# Fitting a helical minibinder to molybdenum cofactor guanylyltransferase

This site on molybdenum cofactor guanylyltransferase posed a problem of mixed chemistry. Leucines, alanines and prolines offered greasy surface, but among them lay acidic side chains, glutamines and exposed backbone. A binder had to cover the former without burying the latter away from water or a hydrogen-bonding partner.

Target sequence: MTALTGVILAGGQGRRMGGQDKGLVLFNGIPLYQHVLQRLRPQVDIVMISANRNLDRYQLSGCTVIPDTLPDYPGPLAGMLSALLAAETEWIAFCSCDTPFVPVDYVDQLWRQREKAPAVWARSAERDHPALALLHRSLAEPLADYLQRGERRLMQFLREQGGHAVQVSQNEAPFRNVNTPEDLGENAE

Starting binder, 92 residues: KKIVVILIINALITIVQHLIQQVRRELRKRKRSSSRRRRRAIRRKLRRLFRILRQLQEFMERTSDEDTQDLRRRIERLRRRLRRLRRRLRRW

This is the structural model for those sequences.
């Protein structure tokens, strides 16, 4: 079995949460990122957290926290590049902090159906979820080139690298995002 | 091509600087009876840092020597700091 690094992407702007750090907003009494961590940690060998602020708070998890290293490149791709560069394993599984119900086996499903592709991402019955993805570390240099060219679209990048989608669920519920205060009330389970 | 390599070098330097500060913070905490687990975690972070320095060296070899002298000095400074932290851990 190949060792895997899981990365929680917590570097979003949080505009829908009034500028708050979305990963630290409480959902059912627990910071949102910790819901993701509970589901991701059993699926991988080590977890890192990509974050741009409140680094000391994320460090309380015991995970290595990697800052966004490219301040001139907004969006999630810069955090992904930093994680690919810092990871100790060849394969890295990403998950955003706003998917607290992420399937507990999505990494295994992506792994088994990756074929020869250097990237695969999750698809539900109705949509693609490219932030729930498995990437080979060799994509760091192509990703840096993509960012340097001014490109910013995650799924476009994954397709350019020969990636493909893997259907990991028959329904949408596991992929619901928590992005607004209304979502916090609705997702109290 | 060259611009991409330099971008990656700068990203790696930033990662190293950040992780060095995390290690320094950990080494400054008062040592308790549970320090073996914390020592192991710090050792793991130091191994990652030395690996990243190896990556930096590999990328530096792909660039022009004249355009990268400042980066080379910065990398050597980081290497010295990391060796000092490793010595602190052995005494820790």
């Amino acid at each position: 079995m190949t060792a895997l690094t899981g990365v929680i992407l917590a570097g979003g702007q949080g505009r829908r949460m009034g500028g708050q750090d979305k990963g630290l907003v409480l959902f059912n009494g627990i910071p949102l990122y910790q819901h993701v961590l509970q589901r991701l940690r059993p699926q991988v060998d080590i977890v890192m957290i990509s974050a741009n602020r409140n680094l000391d708070r994320y460090q309380l998890s015991g995970c290595t926290v990697i800052p966004d290293t490219l301040p001139d490149y907004p969006g999630p791709l810069a955090g992904m590049l930093s994680a690919l560069l810092a990871a100790e394993t060849e394969w890295i599984a990403f998950c955003s902090c706003d998917t607290p119900f992420v399937p507990v086996d999505y990494v295994d499903q992506l792994w088994r159906q990756r074929e020869k592709a250097p990237a695969v991402w999750a698809r539900s019955a109705e949509r693609d979820h490219p932030a729930l993805a498995l990437l080979h570390r060799s994509l760091a240099e192509p990703l840096a080139d993509y960012l340097q060219r001014g490109e910013r679209r995650l799924m476009q990048f994954l397709r350019e690298q020969g990636g493909h989608a893997v259907q990991v669920s028959q329904n949408e519920a596991p992929f619901r995002n928590v992005n607004t205060p209304e979502d916090l009330g609705e997702n109290a389970e | 091509k060259k611009i991409v390599v330099i971008l990656i070098i700068n990203a790696l330097i930033t990662i190293v600087q950040h992780l060095i500060q995390q290690v320094r913070r950990e080494l400054r905490k008062r040592k308790r009876s549970s320090s073996r687990r914390r020592r192991r975690a710090i050792r793991r972070k130091l191994r990652r840092l030395f690996r990243i320095l190896r990556q930096l060296q590999e990328f530096m070899e792909r660039t022009s020597d004249e355009d990268t002298q400042d980066l080379r000095r910065r990398i050597e400074r980081l290497r010295r700091r990391l060796r000092r932290l490793r010595r602190r851990l052995r005494r820790w």

All structures and binding effects here were computed, not measured. Each candidate added mutations to the template, the best design up to that point, and they were carried forward only if it improved on that template. Target residues are labelled as such; all others belong to the binder.

## 1. L7N/T14L

In the binder's first helix, L7 lay against target L70 and Y73, and T14 against target T69. With both mutated, predicted affinity fell sharply. The model could not place the binder reliably. Asparagine probably suited those hydrophobic neighbours poorly, though the bulkier L14 may have contributed.

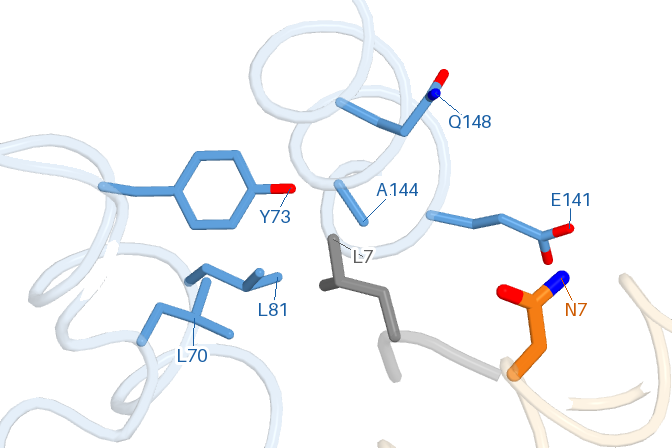
L7N (old side chain gray, new orange) overlaid on the template's pose, near target L70 and Y73 (blue). The close-ups each come from a single predicted structure, whose polar contacts are dashed; the text goes by what most predictions agree on, which may be fewer bonds.

## 2. V5R/I52Y

V5 only grazed target E141, while I52, in the second helix, brushed target L85 and A86. The candidate was predicted to bind about as tightly as the template. R5 found no lasting partner, and Y52 hydrogen-bonded to the backbone of target A86. Contacts with target T69 were lost as others formed, so gains and losses may have cancelled.

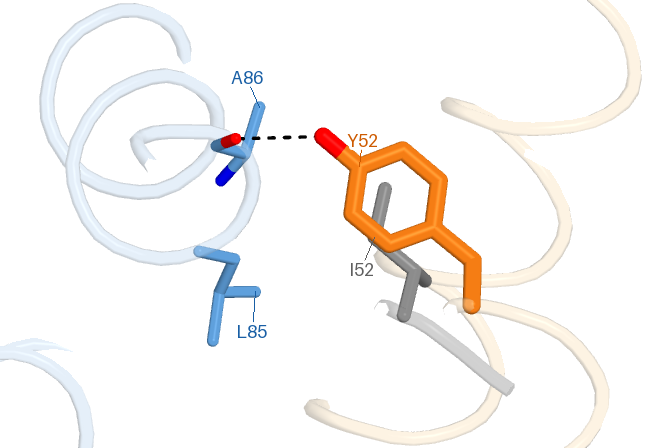
I52Y beside target L85 and A86.

## 3. I3V/I8F

I3 rested on target Q148, and I8 sat among target L85, E141 and A144. Changing them was expected to hurt badly. No dependable binding mode emerged. A phenyl ring may have been too large for the space around position 8, although trimming I3 could also have mattered.

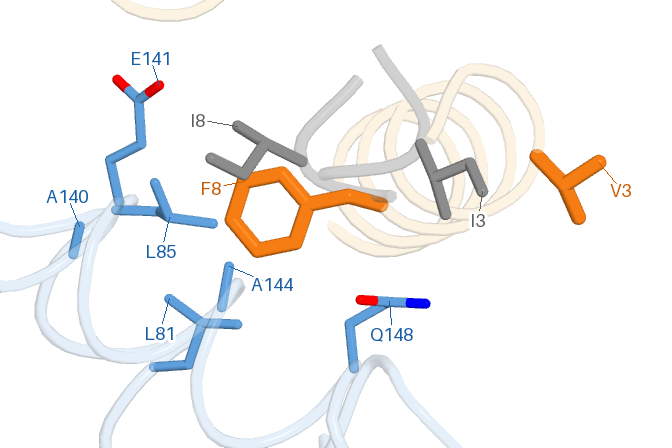
I8F and I3V overlaid on the template's pose, with target L85, E141, A144 and Q148.

## 4. L7R/H18V

L7 touched target L70 and Y73. H18 leaned on target L55 and P67 and hydrogen-bonded to the backbone of target V65. This candidate was predicted to bind far more weakly, and its position on the target was uncertain. Arginine brought charge to a greasy patch, while valine could not make histidine's hydrogen bond; either might explain the loss.

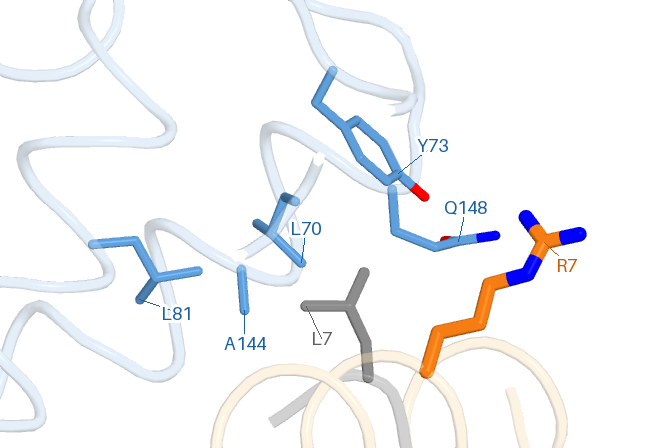
L7R overlaid on the template's pose, near target L70, Y73 and L81.

## 5. K45S/R48H

In the second helix, K45 skimmed target T64, while R48 hydrogen-bonded to that threonine and formed a salt bridge with target E88. Predicted affinity rose, and this candidate became the template.

S45 made no consistent contact. H48 lay against target E88 and hydrogen-bonded to the backbone of target A86, a bond that R51 gave up. A compact histidine may have held this edge with less loss of flexibility than arginine, but the two mutations were not tested separately.

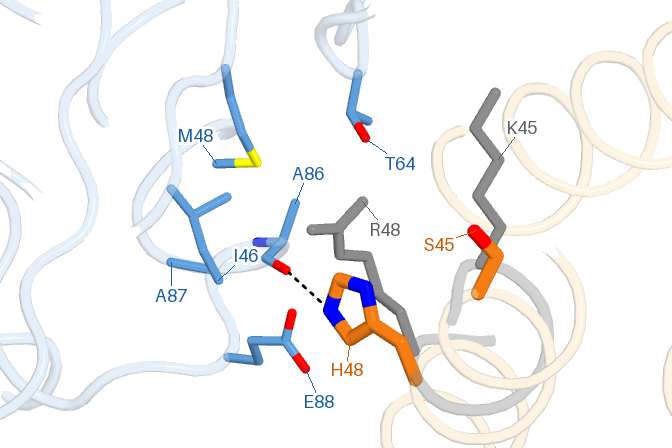
R48H and K45S with target T64, A86 and E88.

## 6. A11Q/L12H

A11 had only slight contact with target T69 and L85, and L12 lay against that same leucine. The computed result was a steep drop in affinity, with no trustworthy placement of the binder. Both replacements were polar and one was much larger than its predecessor, so crowding and buried polar groups were both plausible causes.

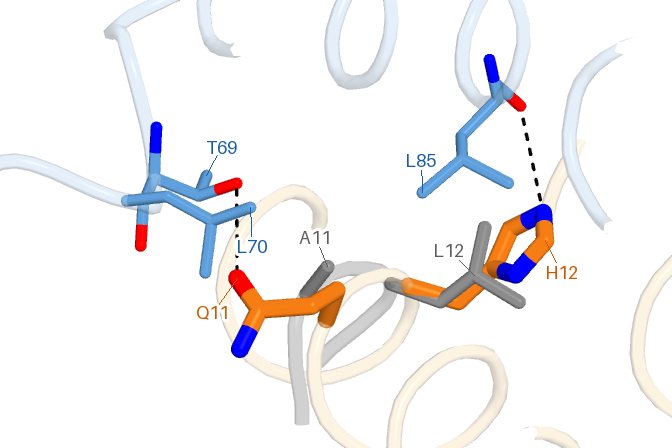
A11Q and L12H near target T69, L70 and L85.

## 7. K1R/Q22N

The N-terminal K1 formed a salt bridge with target D145, and Q22 rested against target Q59. Predicted affinity was essentially unchanged. R1 did not keep the salt bridge, while the shorter N22 hydrogen-bonded to target Q59. Either these effects offset each other or neither mattered much.

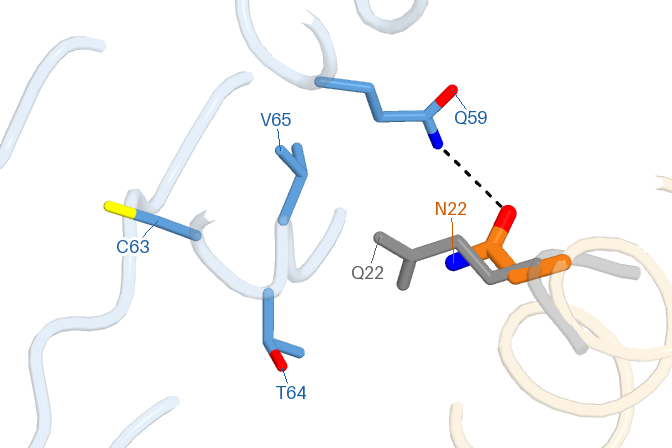
Q22N near target Q59 and V65.

## 8. I8A/Q55K

I8 filled the space between target L85, E141 and A144, while Q55 lay at the fringe of target L85 and R137. In the model, this candidate scored far below the template.

A8 scarcely reached target L85, presumably leaving a gap. K55 gained a hydrogen bond to that leucine's backbone but put positive charge near target R137, and K1 lost its salt bridge. Poorer packing and repulsion probably outweighed the new bond.

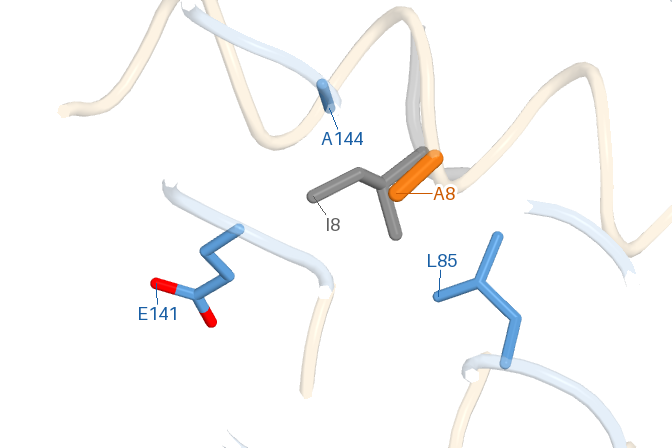
I8A with target L85, E141 and A144.

## 9. A11Y/Q22S

A11 sat just within reach of target T69 and L85, and Q22 touched target Q59. The pair was predicted to weaken binding greatly, and the model settled on no convincing complex. Tyrosine, like glutamine before it, may have needed more room than position 11 offered. Serine may also have been too short to reach target Q59.

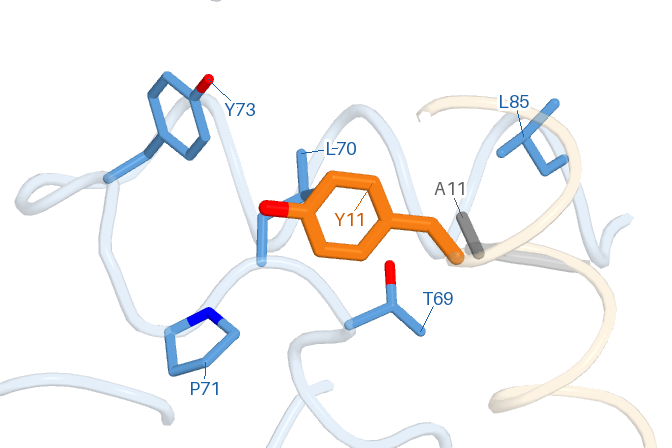
A11Y overlaid on the template's pose, among target T69, L70, P71 and L85.

## 10. K1S/I52L

K1 paired with target D145, and I52 lightly touched target A86. These mutations were expected neither to help nor to hurt. S1 had no stable partner, while L52 settled against target A86. The terminal salt bridge had now been lost twice without a net cost, suggesting that this exposed charge pair contributed little.

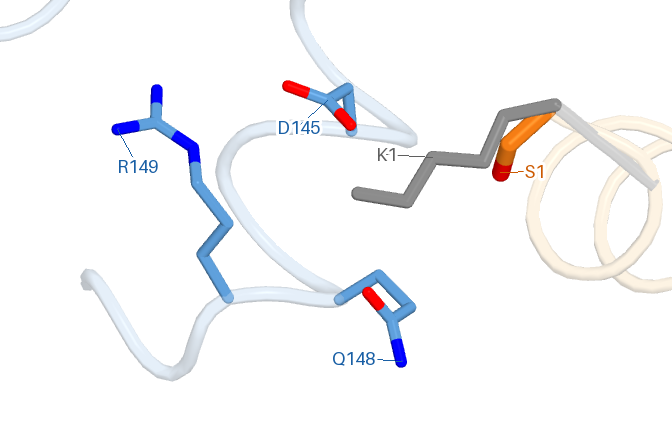
K1S near target D145, Q148 and R149.

## 11. I3G/I8E

I3 contacted target Q148, and I8 contacted target L85, E141 and A144. Modelled affinity plunged, and no reliable arrangement of the two proteins was found. Glutamate would have placed a negative charge beside both a leucine and the target's own E141. Glycine removed a side chain and may also have loosened the start of the helix.

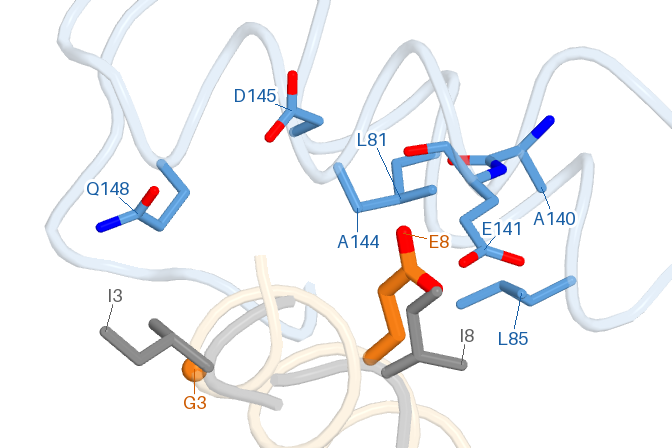
I8E and I3G overlaid on the template's pose, with target L85, E141, A144 and Q148.

## 12. K1H/I8L

This candidate altered K1, the partner of target D145, and I8, the neighbour of target L85, E141 and A144. It was predicted to bind more weakly.

H1 lost the salt bridge, while L8 touched the same residues as isoleucine had. Since other changes at position 1 had been tolerated, I8L was the likelier cause. The contacts did not show why, though isoleucine's branching close to the backbone may have fitted better.

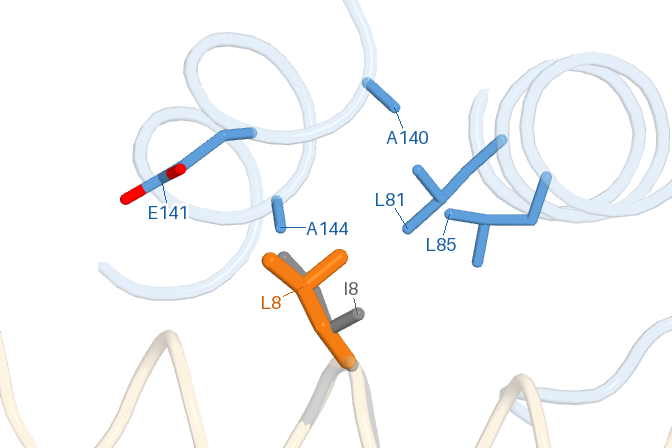
I8L among target L85, E141 and A144.

## 13. H18Q/H48F

Both histidines hydrogen-bonded to target backbone, H18 at V65 and H48 at A86, and they also touched target P67 and E88, respectively. Replacing them lowered predicted affinity a great deal.

Q18 stayed against target P67 and F48 met target T64, I66 and A86, but both backbone bonds disappeared. I15 also lost touch with target A86, and R25 with target Q59. New hydrogen bonds from Q22, R51 and Q55 apparently could not compensate.

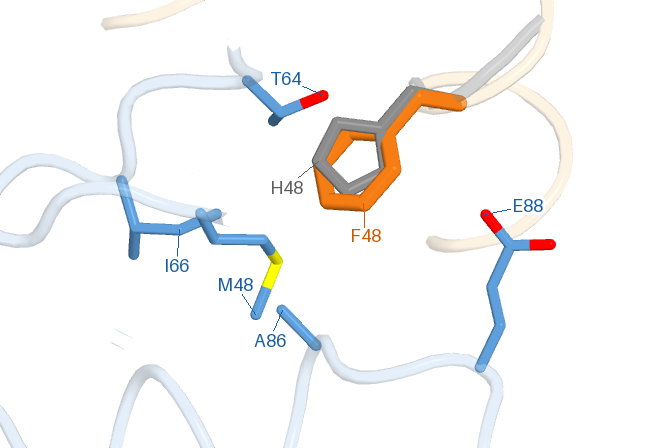
H48F near target T64, I66, A86 and E88, with the old binder overlaid on the new pose.

## 14. I8L/I15Q

I8 adjoined target L85, E141 and A144, and I15 covered target T69, S82 and A86. The candidate was predicted to bind much more weakly.

L8 again kept its neighbours, and Q15 even added hydrogen bonds to the backbone of target S82 and A86. Yet the drop exceeded that of candidate 12, which shared I8L, pointing to an extra cost from I15Q. Stripping water from an amide may have cost more than those bonds returned.

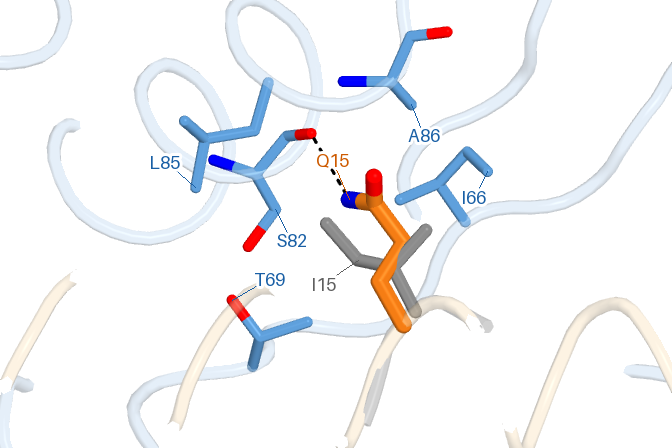
I15Q with target T69, S82, L85 and A86.

## 15. L19K/R25Y

L19 lay against target I66, and R25 hydrogen-bonded to target Q59. Predicted affinity fell a long way.

Neither new side chain held on to the target, and the binder shifted. R72 gained a salt bridge with target E141, but I8 left target L85, Q22 left target Q59, and H48 lost its backbone bond. The original pair may have helped keep the helix in register.

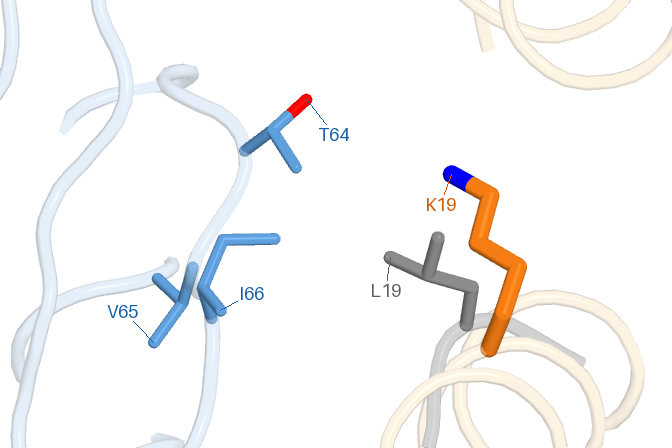
L19K near target T64, V65 and I66.

## 16. L7F/R51S

In the template, L7 touched target L70 and Q148, and R51 formed a salt bridge with target E88. This candidate was predicted to bind more tightly and took over as the template.

F7 nestled against target L81, A144 and Q148, while S51 made no lasting contact. A11 and T14 now met target L70, and T14 also reached target P71, while contacts with target T69 and that of I3 with target Q148 lapsed. The ring plausibly filled hydrophobic space that leucine had left open. Removing R51, which began near target R137, may also have eased repulsion, so neither mutation could take sole credit.

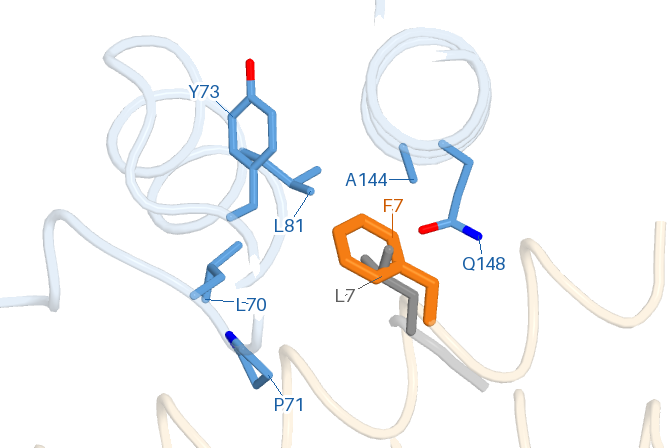
L7F among target L70, Y73, L81, A144 and Q148.

## 17. I15V/Q22M

I15 now contacted target P67, S82 and L85, while Q22 hydrogen-bonded to target Q59 and the backbone of target V65. Computed affinity dropped sharply, and the binder's placement became unreliable. Valine may have underfilled the space at position 15, while methionine could not reproduce the amide's hydrogen bonds.

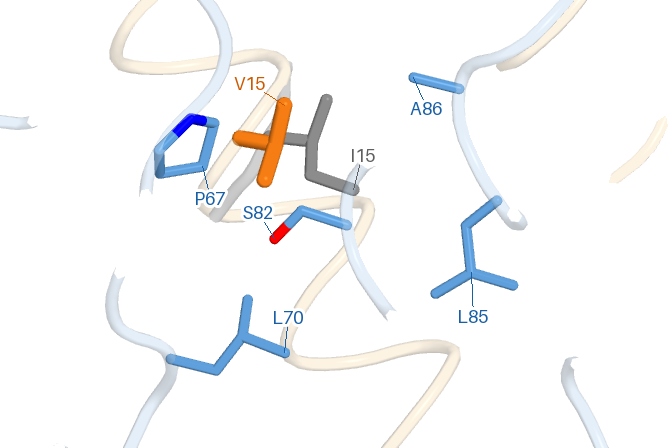
I15V overlaid on the template's pose, near target P67, S82, L85 and A86.

## What the predictions favor at this site

The best design was candidate 16, which carried L7F/K45S/R48H/R51S. It had a confidently modelled interface and was predicted to bind more tightly than the starting binder.

Final sequence: KKIVVIFIINALITIVQHLIQQVRRELRKRKRSSSRRRRRAIRRSLRHLFSILRQLQEFMERTSDEDTQDLRRRIERLRRRLRRLRRRLRRW

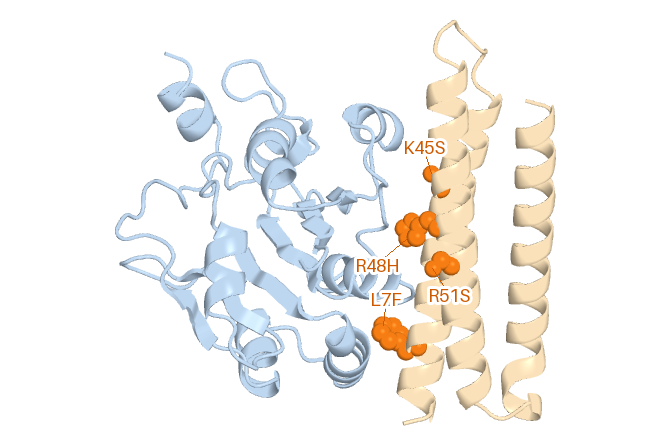
The final complex, with the target pale blue, the binder pale orange and side chains that differ from the start as orange spheres.

Because mutations came in pairs, preferences at single positions remained inferences. The predictions favored a hydrophobic face on the first helix: an aromatic F7 against target L81 and A144, isoleucines at 8 and 15 with L12 around target L85, and a small A11 beside target L70.

Beyond that face, they favored well-placed polar groups: H18 near target P67, an amide at 22 and R25 toward target Q59, and H48 bonding to the backbone of target A86. Salt bridges looked less important, since those from positions 1, 48 and 51 could be lost without a net predicted penalty, although R62's bridge to target E141 was never tested.

The changes to avoid, by these predictions, were polar or charged side chains at 7, 8, 12, 15 and 19, added bulk at 11, loss of hydrogen bonding at 22 and 48, and even close substitutes for the two central isoleucines.